The starting design is an antibody Fv, with variable domains VH and VL, directed at the Oar protein from Rhodanobacteraceae.

Target sequence: MAGSTAAHAQATAGSIFGKAPVGATVSAHNTTGAQRHVSVDAKGRYTIGALPVGIYTVELELDGHVVSQKNGVQIIVGRGFKLDFDCANDQCKGPSNG

Starting design: VH: QVQLVQSGAEVKKPGASVKVSCKASGYTFDDYLIQWVRQAPGQGLEWMGEILPDTGKPEYTENFKDRVTMTRDTSTSTVYMELSSLRSEDTAVYYCARSSWWTDNRGEGGVWGQGTLVTVSS VL: DIQMTQSPSSLSASVGDRVTITCGASENLENYVNWYQQKPGKAPKLLIYGANKLKDGVPSRFSGSGSGTDFTLTISSLQPEDFATYYCQNDLVKPYTFGQGTKVEIK

Modelled complex:
């Protein structure tokens, strides 16, 4: 029985999560073209799950524009990386908004 | 007064399962995470995972993901942690703890249950 | 997993002493570190979150400092009730791992 060696562990490697403005989209992409995105929920929470192992750029999109990003987010199996986007007065302060 | 009250101590044989309950009171159950942390005798603290109570969505560490199940019952404001295929090294005190999703509100978390001793012996 | 290494593993000090406990992280945690106090037979109690923010109701003799990979818990004037084990915790990257603990004994 080879079911335990199936690619299922490979398909659910890690996640990026945190707070972001309601109405925003958070996306993550890596250098091989893998990309995922999620809408921020009504409470200002987001989780981008099932990310393959890799190094990601995470972008906050608000009103159709990328308004903040974080480079170099390393995802490995079982990792959940916290990334909070905080926006006030039409300005967003992410962990690396600079 | 915010409280987390856990079920009583358990004695189990290797290979069995245990299900520990954690009943919340004094706050809005859906507004806070519940995390599970265990402590083997004389040892430090080990984070096992957490559950988001408004969605019921759990997250587990890799060490436990094949053996642990976390669930909740919103009608009773209760979280459950079930650990299967018990071994002697699973002997520990198991704590539930309230936590906040919001980093700036972590101080509003930090309420812990009293702990549940699970003893696994042959 | 993030390794959290506390120093020292244990210490003895007198009432009134200033006590410093350090915690080193294997990766940059920014300010995402919690500190806990645990007395025998009791659940851990949150003291500090966000590296330097004091939880309400915790005495002001406790303080936290540091960022990145190096963090410090300080007790400015040790009291008899501070006999306990102290733990740091990574609060940035799941799994939220703890340090191995520092036992503080009062002479």
């Amino acid at each position: 029985m080879a079911g335990s060696t199936a690619a299922h562990a490979q398909a659910t490697a890690g996640s990026i999560f945190g707070k972001a403005p309601v109405g925003a989209t958070v996306s993550a992409h890596n250098t091989t073209g893998a990309q995922r995105h999620v809408s921020v929920d009504a409470k200002g929470r987001y989780t981008i799950g099932a990310l393959p192992v890799g190094i990601y750029t995470v972008e906050l999109e608000l009103d159709g524009h990328v308004v903040s990003q974080k480079n170099g987010v390393q995802i490995i199996v079982g990792r959940g990386f916290k990334l909070d986007f905080d926006c006030a007065n039409d300005q967003c302060k992410g962990p690396s908004n600079g | 007064q915010v409280q987390l009250v856990q079920s009583g101590a358990e004695v189990k044989k290797p290979g069995a399962s245990v299900k520990v309950s954690c009943k919340a009171s004094g706050y809005t159950f859906d507004d806070y995470l519940i995390q599970w942390v265990r402590q083997a005798p004389g040892q430090g603290l080990e984070w096992m995972g957490e559950i988001l109570p408004d969605t019921g969505k759990p997250e587990y560490t890799e060490n436990f993901k094949d053996r642990v199940t976390m669930t909740r019952d919103t009608s009773t404001s209760t979280v459950y942690m079930e650990l299967s295929s018990l071994r002697s090294e699973d002997t520990a005190v198991y704590y539930c703890a309230r936590s906040s999703w919001w980093t700036d509100n972590r101080g509003e978390g930090g309420v812990w249950g009293q702990g549940t001793l699970v003893t696994v012996s042959s | 997993d993030i390794q959290m290494t506390q120093s020292p593993s244990s210490l003895s000090a007198s009432v009134g002493d200033r006590v410093t406990i350090t915690c080193g992280a294997s990766e940059n945690l920014e300010n995402y570190v919690n500190w806990y106090q645990q007395k025998p037979g009791k659940a851990p109690k949150l003291l500090i979150y966000g590296a330097n923010k004091l939880k309400d109701g915790v005495p002001s003799r406790f303080s936290g400092s540091g960022s990145g990979t190096d963090f410090t818990l300080t007790i400015s004037s040790l009291q008899p009730e501070d006999f306990a084990t102290y733990y740091c915790q990574n609060d940035l990257v799941k799994p939220y791992t703890f340090g191995q603990g520092t036992k503080v004994e009062i002479k």

All structures and outcomes here are computed predictions, with no experiment to confirm them. Numbering is sequential along each chain rather than by an antibody scheme. Binder residues carry a VH or VL label, and unlabelled residues belong to the target.

The Fv sits on a patch of strands and loops rich in lysine and arginine. In CDR-H3, VH W101 lies against F17, G18 and R45, and VH W102 against K19, K43, G44 and R45. In CDR-H2, VH D54 forms salt bridges with K43 and R45. CDR-L3 runs along R79 to K82, making backbone hydrogen bonds, while VL D91 pairs with the charge of K82 and VL E27 with that of R79.

Each candidate is built on, and compared with, the current lead, which at first is the starting design.

## Candidate 1: VL V93T and K94Y

The predicted verdict on VL V93T with VL K94Y is a severely impaired binder. In the lead, VL V93 rests on R79 and F81, while VL K94 lies against F17 and shares a backbone hydrogen bond with G80. The candidate has no reliable pose. A polar threonine or a bulky tyrosine could disturb this close fit in CDR-L3, but their effects cannot be separated.

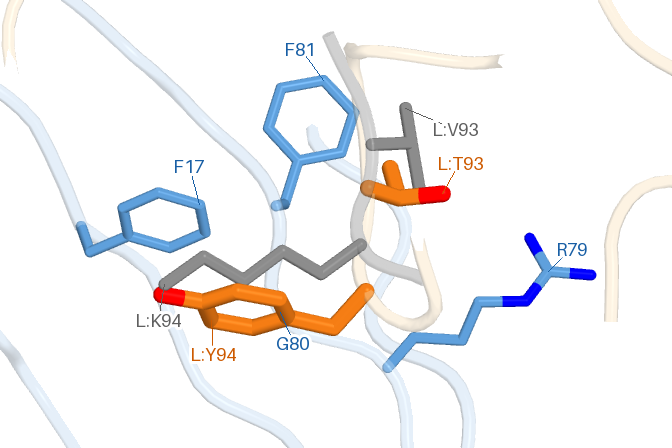
VL V93T and K94Y near target F17, R79, G80 and F81, with old side chains gray, new ones orange and target residues blue. Each close-up shows one of several predicted models, with close polar atoms joined by dashes; only those that persist from model to model count as bonds in the text.

## Candidate 2: VH T103P

Predicted binding under VH T103P is greatly impaired. VH T103 only grazes K82 and D84, yet with proline the Fv cannot be placed with confidence. Proline restricts the backbone and removes its amide hydrogen, so it may distort CDR-H3 right beside the two tryptophans.

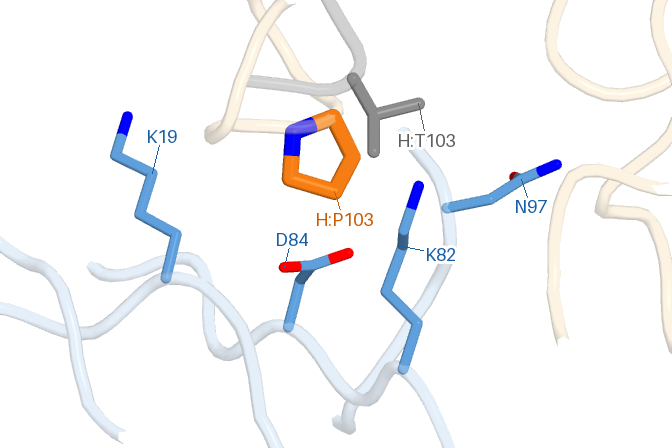
VH T103P with target K19, K82 and D84.

## Candidate 3: VH W101T and W102Q

Benchmarked against the current lead, VH W101T with VH W102Q ranks far lower for predicted binding. The tryptophans cover F17, G18, K19 and K43 to R45, and VH W101 also hydrogen bonds to the G18 backbone. No dependable pose remains, probably because two smaller polar side chains cannot replace so much ring surface.

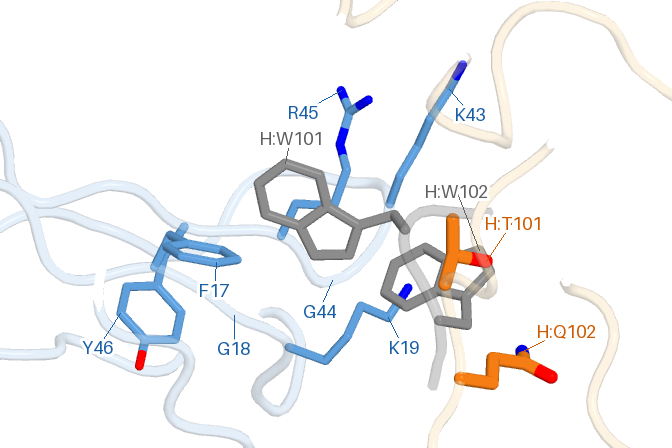
VH W101T and W102Q with target F17 to K19 and K43 to Y46.

## Candidate 4: VH T103D and VL K94E

The binder is altered by VH T103D and VL K94E, and its modelled grip is loosened sharply. The pose becomes uncertain. Acids might seem suited to a basic target, but VH T103 sits near the acidic D84 as well as K82, and VL K94 lies on the nonpolar F17. Either new charge could be poorly placed.

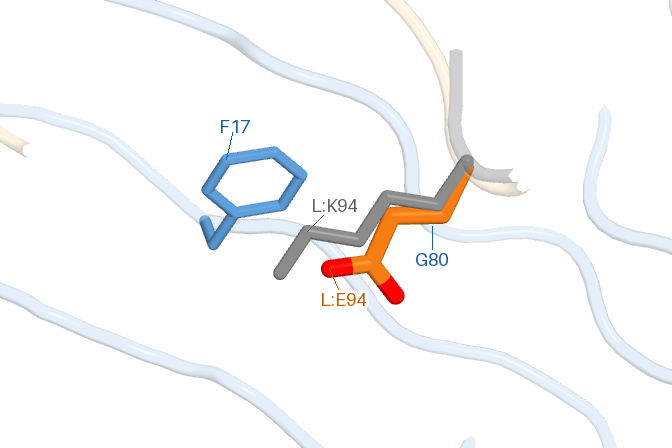
VL K94E laid onto the earlier design's pose, with target F17 and G80.

## Candidate 5: VH L52D and D54Q

The predicted outcome for VH L52D with VH D54Q is a large loss. VH D52 gains a salt bridge to R45, where leucine had packed. VH Q54, however, only brushes D41, K43 and R45, giving up aspartate's bridges to the latter two. Moving the charge along CDR-H2 apparently does not repay the lost packing and pairing.

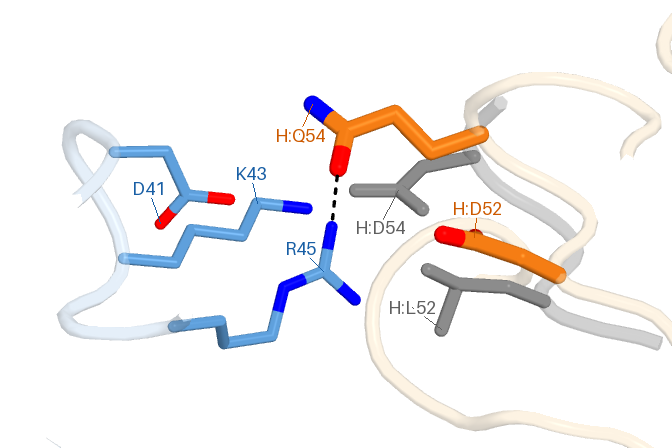
VH L52D and D54Q with target D41, K43 and R45.

## Candidate 6: VH D104L

With VH D104L, predicted affinity falls far below that of the current lead. VH D104 has no stable contact with the target, so lost contacts do not explain why the leucine variant finds no convincing pose. The acid may contribute to the loop's shape or to general attraction toward the basic surface.

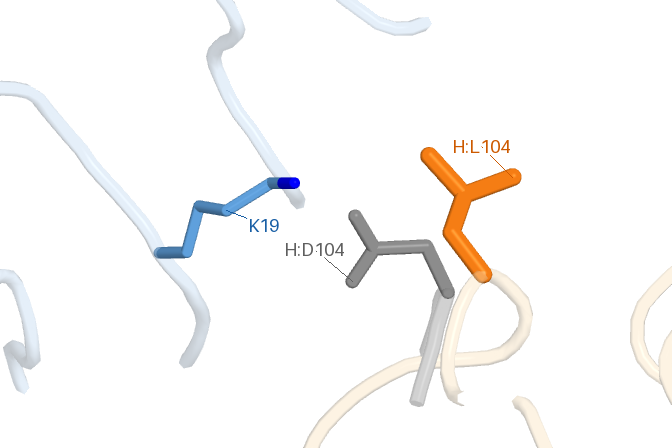
VH D104L laid onto the earlier design's pose, with target K19.

## Candidate 7: VL D91N

For VL D91N, the computed verdict is a much weaker binder. VL D91 holds K82 through a salt bridge and a backbone hydrogen bond, and the variant has no reliable pose. Asparagine is nearly the same shape but neutral, which suggests that the charge is what counts.

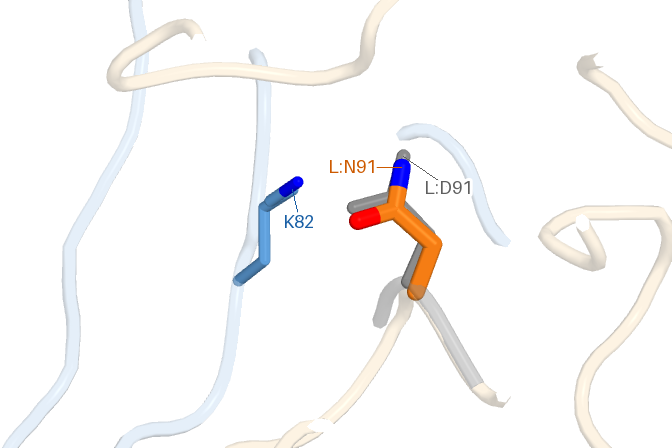
VL D91N with target K82.

## Candidate 8: VH D104E

Under VH D104E, predicted binding to the target is improved. Where aspartate made no lasting contact, glutamate forms a salt bridge with K19. One extra methylene seems to bring the same charge within reach of the lysine. This candidate becomes the current lead.

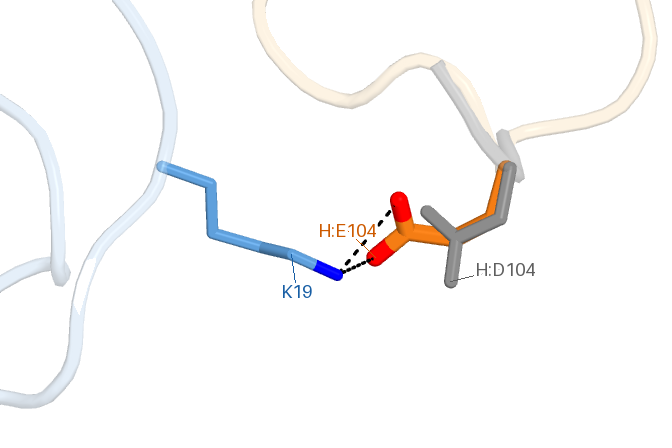
VH D104E with target K19.

## Candidate 9: VH W102F and VL V93I

Set against the current lead, VH W102F with VL V93I ranks higher for predicted binding. VH F102 keeps the packing on K19, G44 and R45 but lets go of K43. VL I93 covers R79 and F81 as valine did, and VH T103 gains a hydrogen bond to K82. The smaller ring may let CDR-H3 settle, or isoleucine may fill its site better, so neither change takes the credit alone. Both are carried forward with VH D104E.

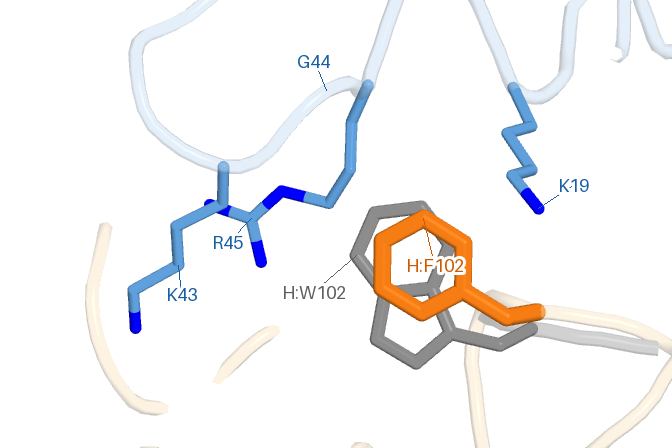
VH W102F with target K19, K43, G44 and R45.

## Candidate 10: VH F102L and R106K

VH F102L and VH R106K together loosen the predicted grip. VH L102 merely brushes R45, where phenylalanine packed on K19, G44 and R45. VH K106 makes no stable contact, ending the arginine's close approach to the like-charged K82.

VH D31 gains a salt bridge to K43, but VH L52 leaves R45, and the hydrogen bonds from VH W101 to G18 and VH T103 to K82 disappear. The flat ring may help seat the whole loop, though this pair does not isolate it.

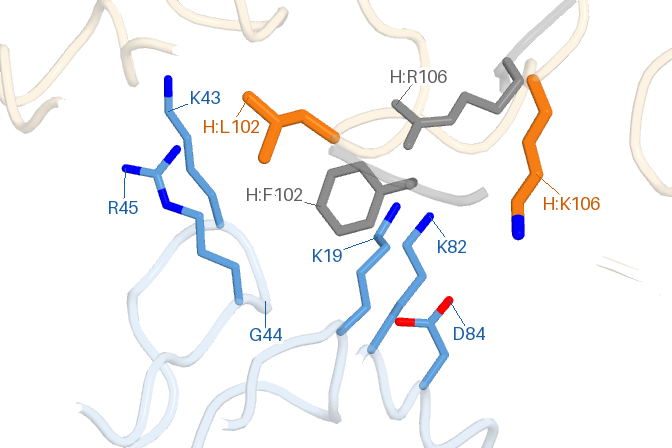
VH F102L and R106K with target K19, G44, R45 and K82.

## Candidate 11: VH W101I

Relative to the current lead, VH W101I is a heavy predicted loss, with no trustworthy pose. Isoleucine is hydrophobic, but it has neither the broad ring that spans F17, G18 and R45 nor a side-chain donor for the G18 backbone. Hydrophobicity alone appears insufficient here.

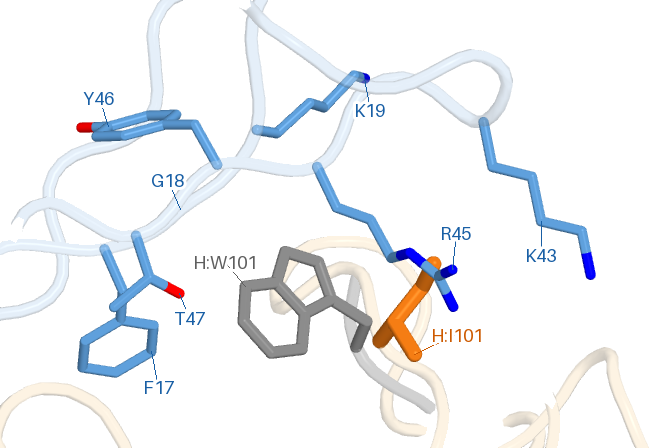
VH W101I laid onto the earlier design's pose, with target F17, G18 and R45.

## Candidate 12: VL E30R and Y32A

With VL E30R and VL Y32A, expected affinity is greatly diminished. In CDR-L1, VL E30 has no persistent contact, while VL Y32 packs against K82. The candidate's placement is uncertain. Alanine strips a ring from beside that lysine and arginine adds positive charge facing a basic target, and either could be responsible.

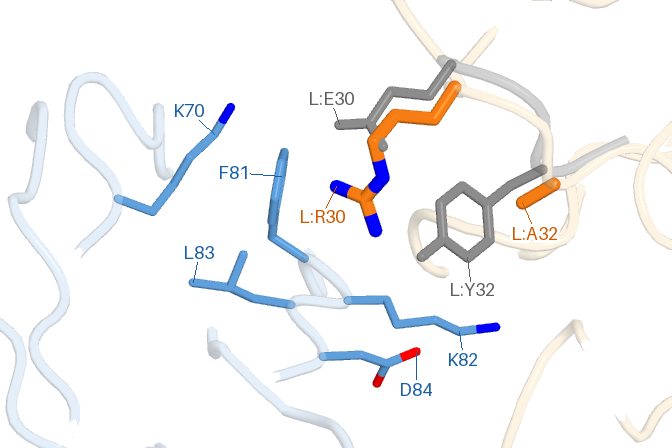
VL E30R and Y32A laid onto the earlier design's pose, with target F81 to D84.

## Candidate 13: VH R106W and VL K94M

The modelled verdict on VH R106W with VL K94M is an impaired binder. VL M94 keeps lysine's packing on F17 and G80 and the backbone bond to G80. VH W106 removes the like charge near K82 but scarcely reaches that residue. Meanwhile, VH F102 loses G44, VH T103 loses its bond to K82, and a backbone hydrogen bond between VH D30 and K43 goes. These losses hint at a shift in VH, though either change could cause it.

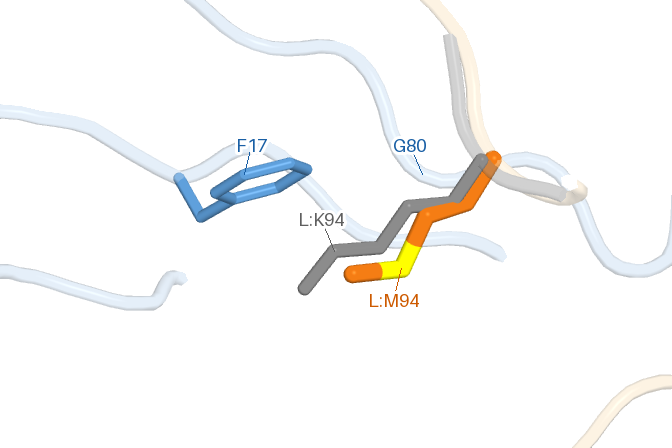
VL K94M with target F17 and G80.

## Candidate 14: VH D54E

Predicted binding under VH D54E is preserved. Glutamate keeps both salt bridges, to K43 and R45. VH D31 gains a bridge to K43, while the VH D30 bond to K43 and the VH L52 packing on R45 are lost. The site seems to accept either acid, and the lead keeps aspartate.

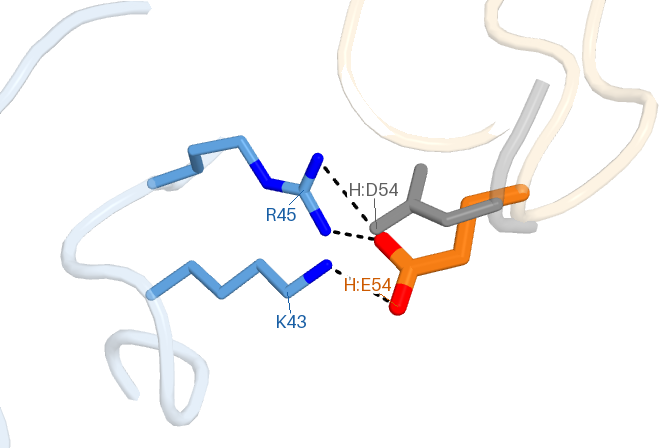
VH D54E with target K43 and R45.

## Candidate 15: VH F102D and VL Y96I

Compared with the current lead, VH F102D with VL Y96I ranks far lower for predicted binding, and no clear pose emerges. Aspartate offers charge to K19 and R45 but removes the ring that lay against them. VL Y96 only skims F17 and K82, though it might support neighbouring loops. The loss cannot be assigned to one change.

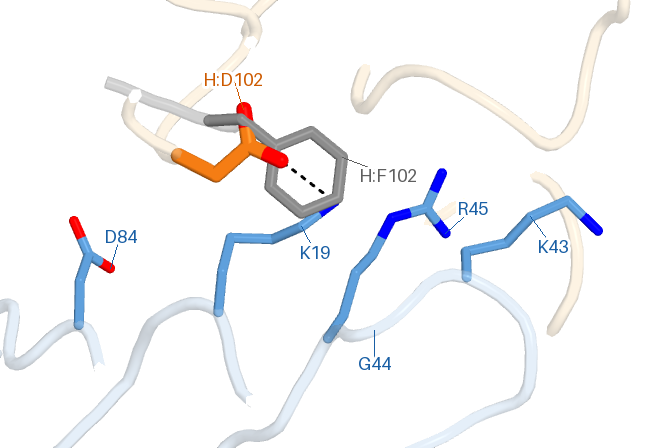
VH F102D with target K19, K43, G44 and R45.

## Candidate 16: VL D91G

VL D91G greatly loosens the modelled grip and leaves the pose unresolved. Glycine removes the carboxylate that paired with K82 and makes the backbone more flexible. Since asparagine fares badly too, the missing salt bridge is the simplest shared explanation.

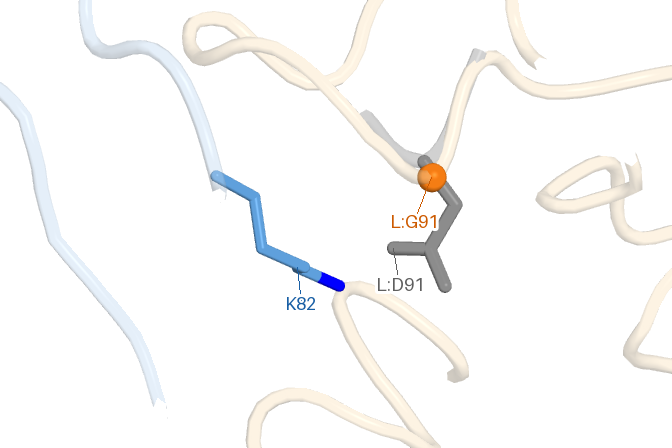
VL D91G laid onto the earlier design's pose, with target K82.

## Candidate 17: VL I93L

The predicted outcome for VL I93L is a wash. Leucine rests on R79 and F81 just as isoleucine does, suggesting that this site wants nonpolar bulk but is indifferent to branching. The lead keeps isoleucine.

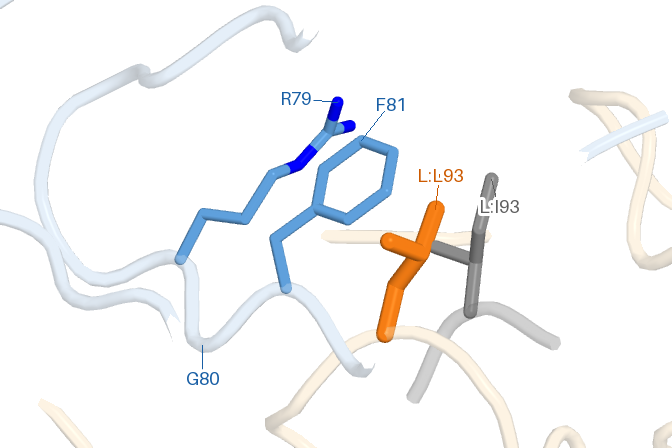
VL I93L with target R79, G80 and F81.

## The final design and what the target wants

The best design is candidate 9, carrying VH W102F, VH D104E and VL V93I. Its predicted binding is far better than that of the start, and its interface is modelled with confidence.

Final design: VH: QVQLVQSGAEVKKPGASVKVSCKASGYTFDDYLIQWVRQAPGQGLEWMGEILPDTGKPEYTENFKDRVTMTRDTSTSTVYMELSSLRSEDTAVYYCARSSWFTENRGEGGVWGQGTLVTVSS VL: DIQMTQSPSSLSASVGDRVTITCGASENLENYVNWYQQKPGKAPKLLIYGANKLKDGVPSRFSGSGSGTDFTLTISSLQPEDFATYYCQNDLIKPYTFGQGTKVEIK

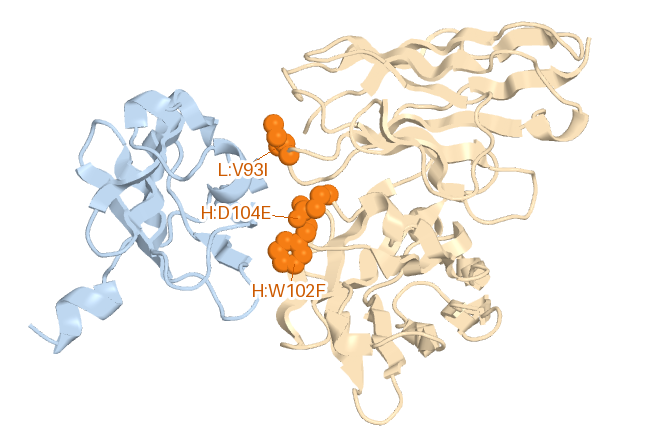
The whole final complex, with the target pale blue, the binder pale orange and side chains that differ from the start as orange spheres.

The predictions favor acids placed to reach the target's basic residues: aspartate at VL 91 for K82, glutamate at VH 104 for K19, and either acid at VH 54 for K43 and R45. Between these they favor rings, with tryptophan at VH 101 over F17, G18 and R45, and phenylalanine at VH 102 over K19, G44 and R45.

They also favor threonine at VH 103, which in the final design hydrogen bonds to K82 and D84, and isoleucine or leucine at VL 93, against R79 and F81. VH L52, VL Y32 and VL K94 look worth keeping, although each is changed only alongside another position.

What the predictions disfavor is removing the acids at VL 91 or VH 104, trading the CDR-H3 rings for non-aromatic side chains, and putting proline at VH 103. Extra negative charge is no general remedy on this basic surface: it appears to help when it reaches a partner without displacing packing.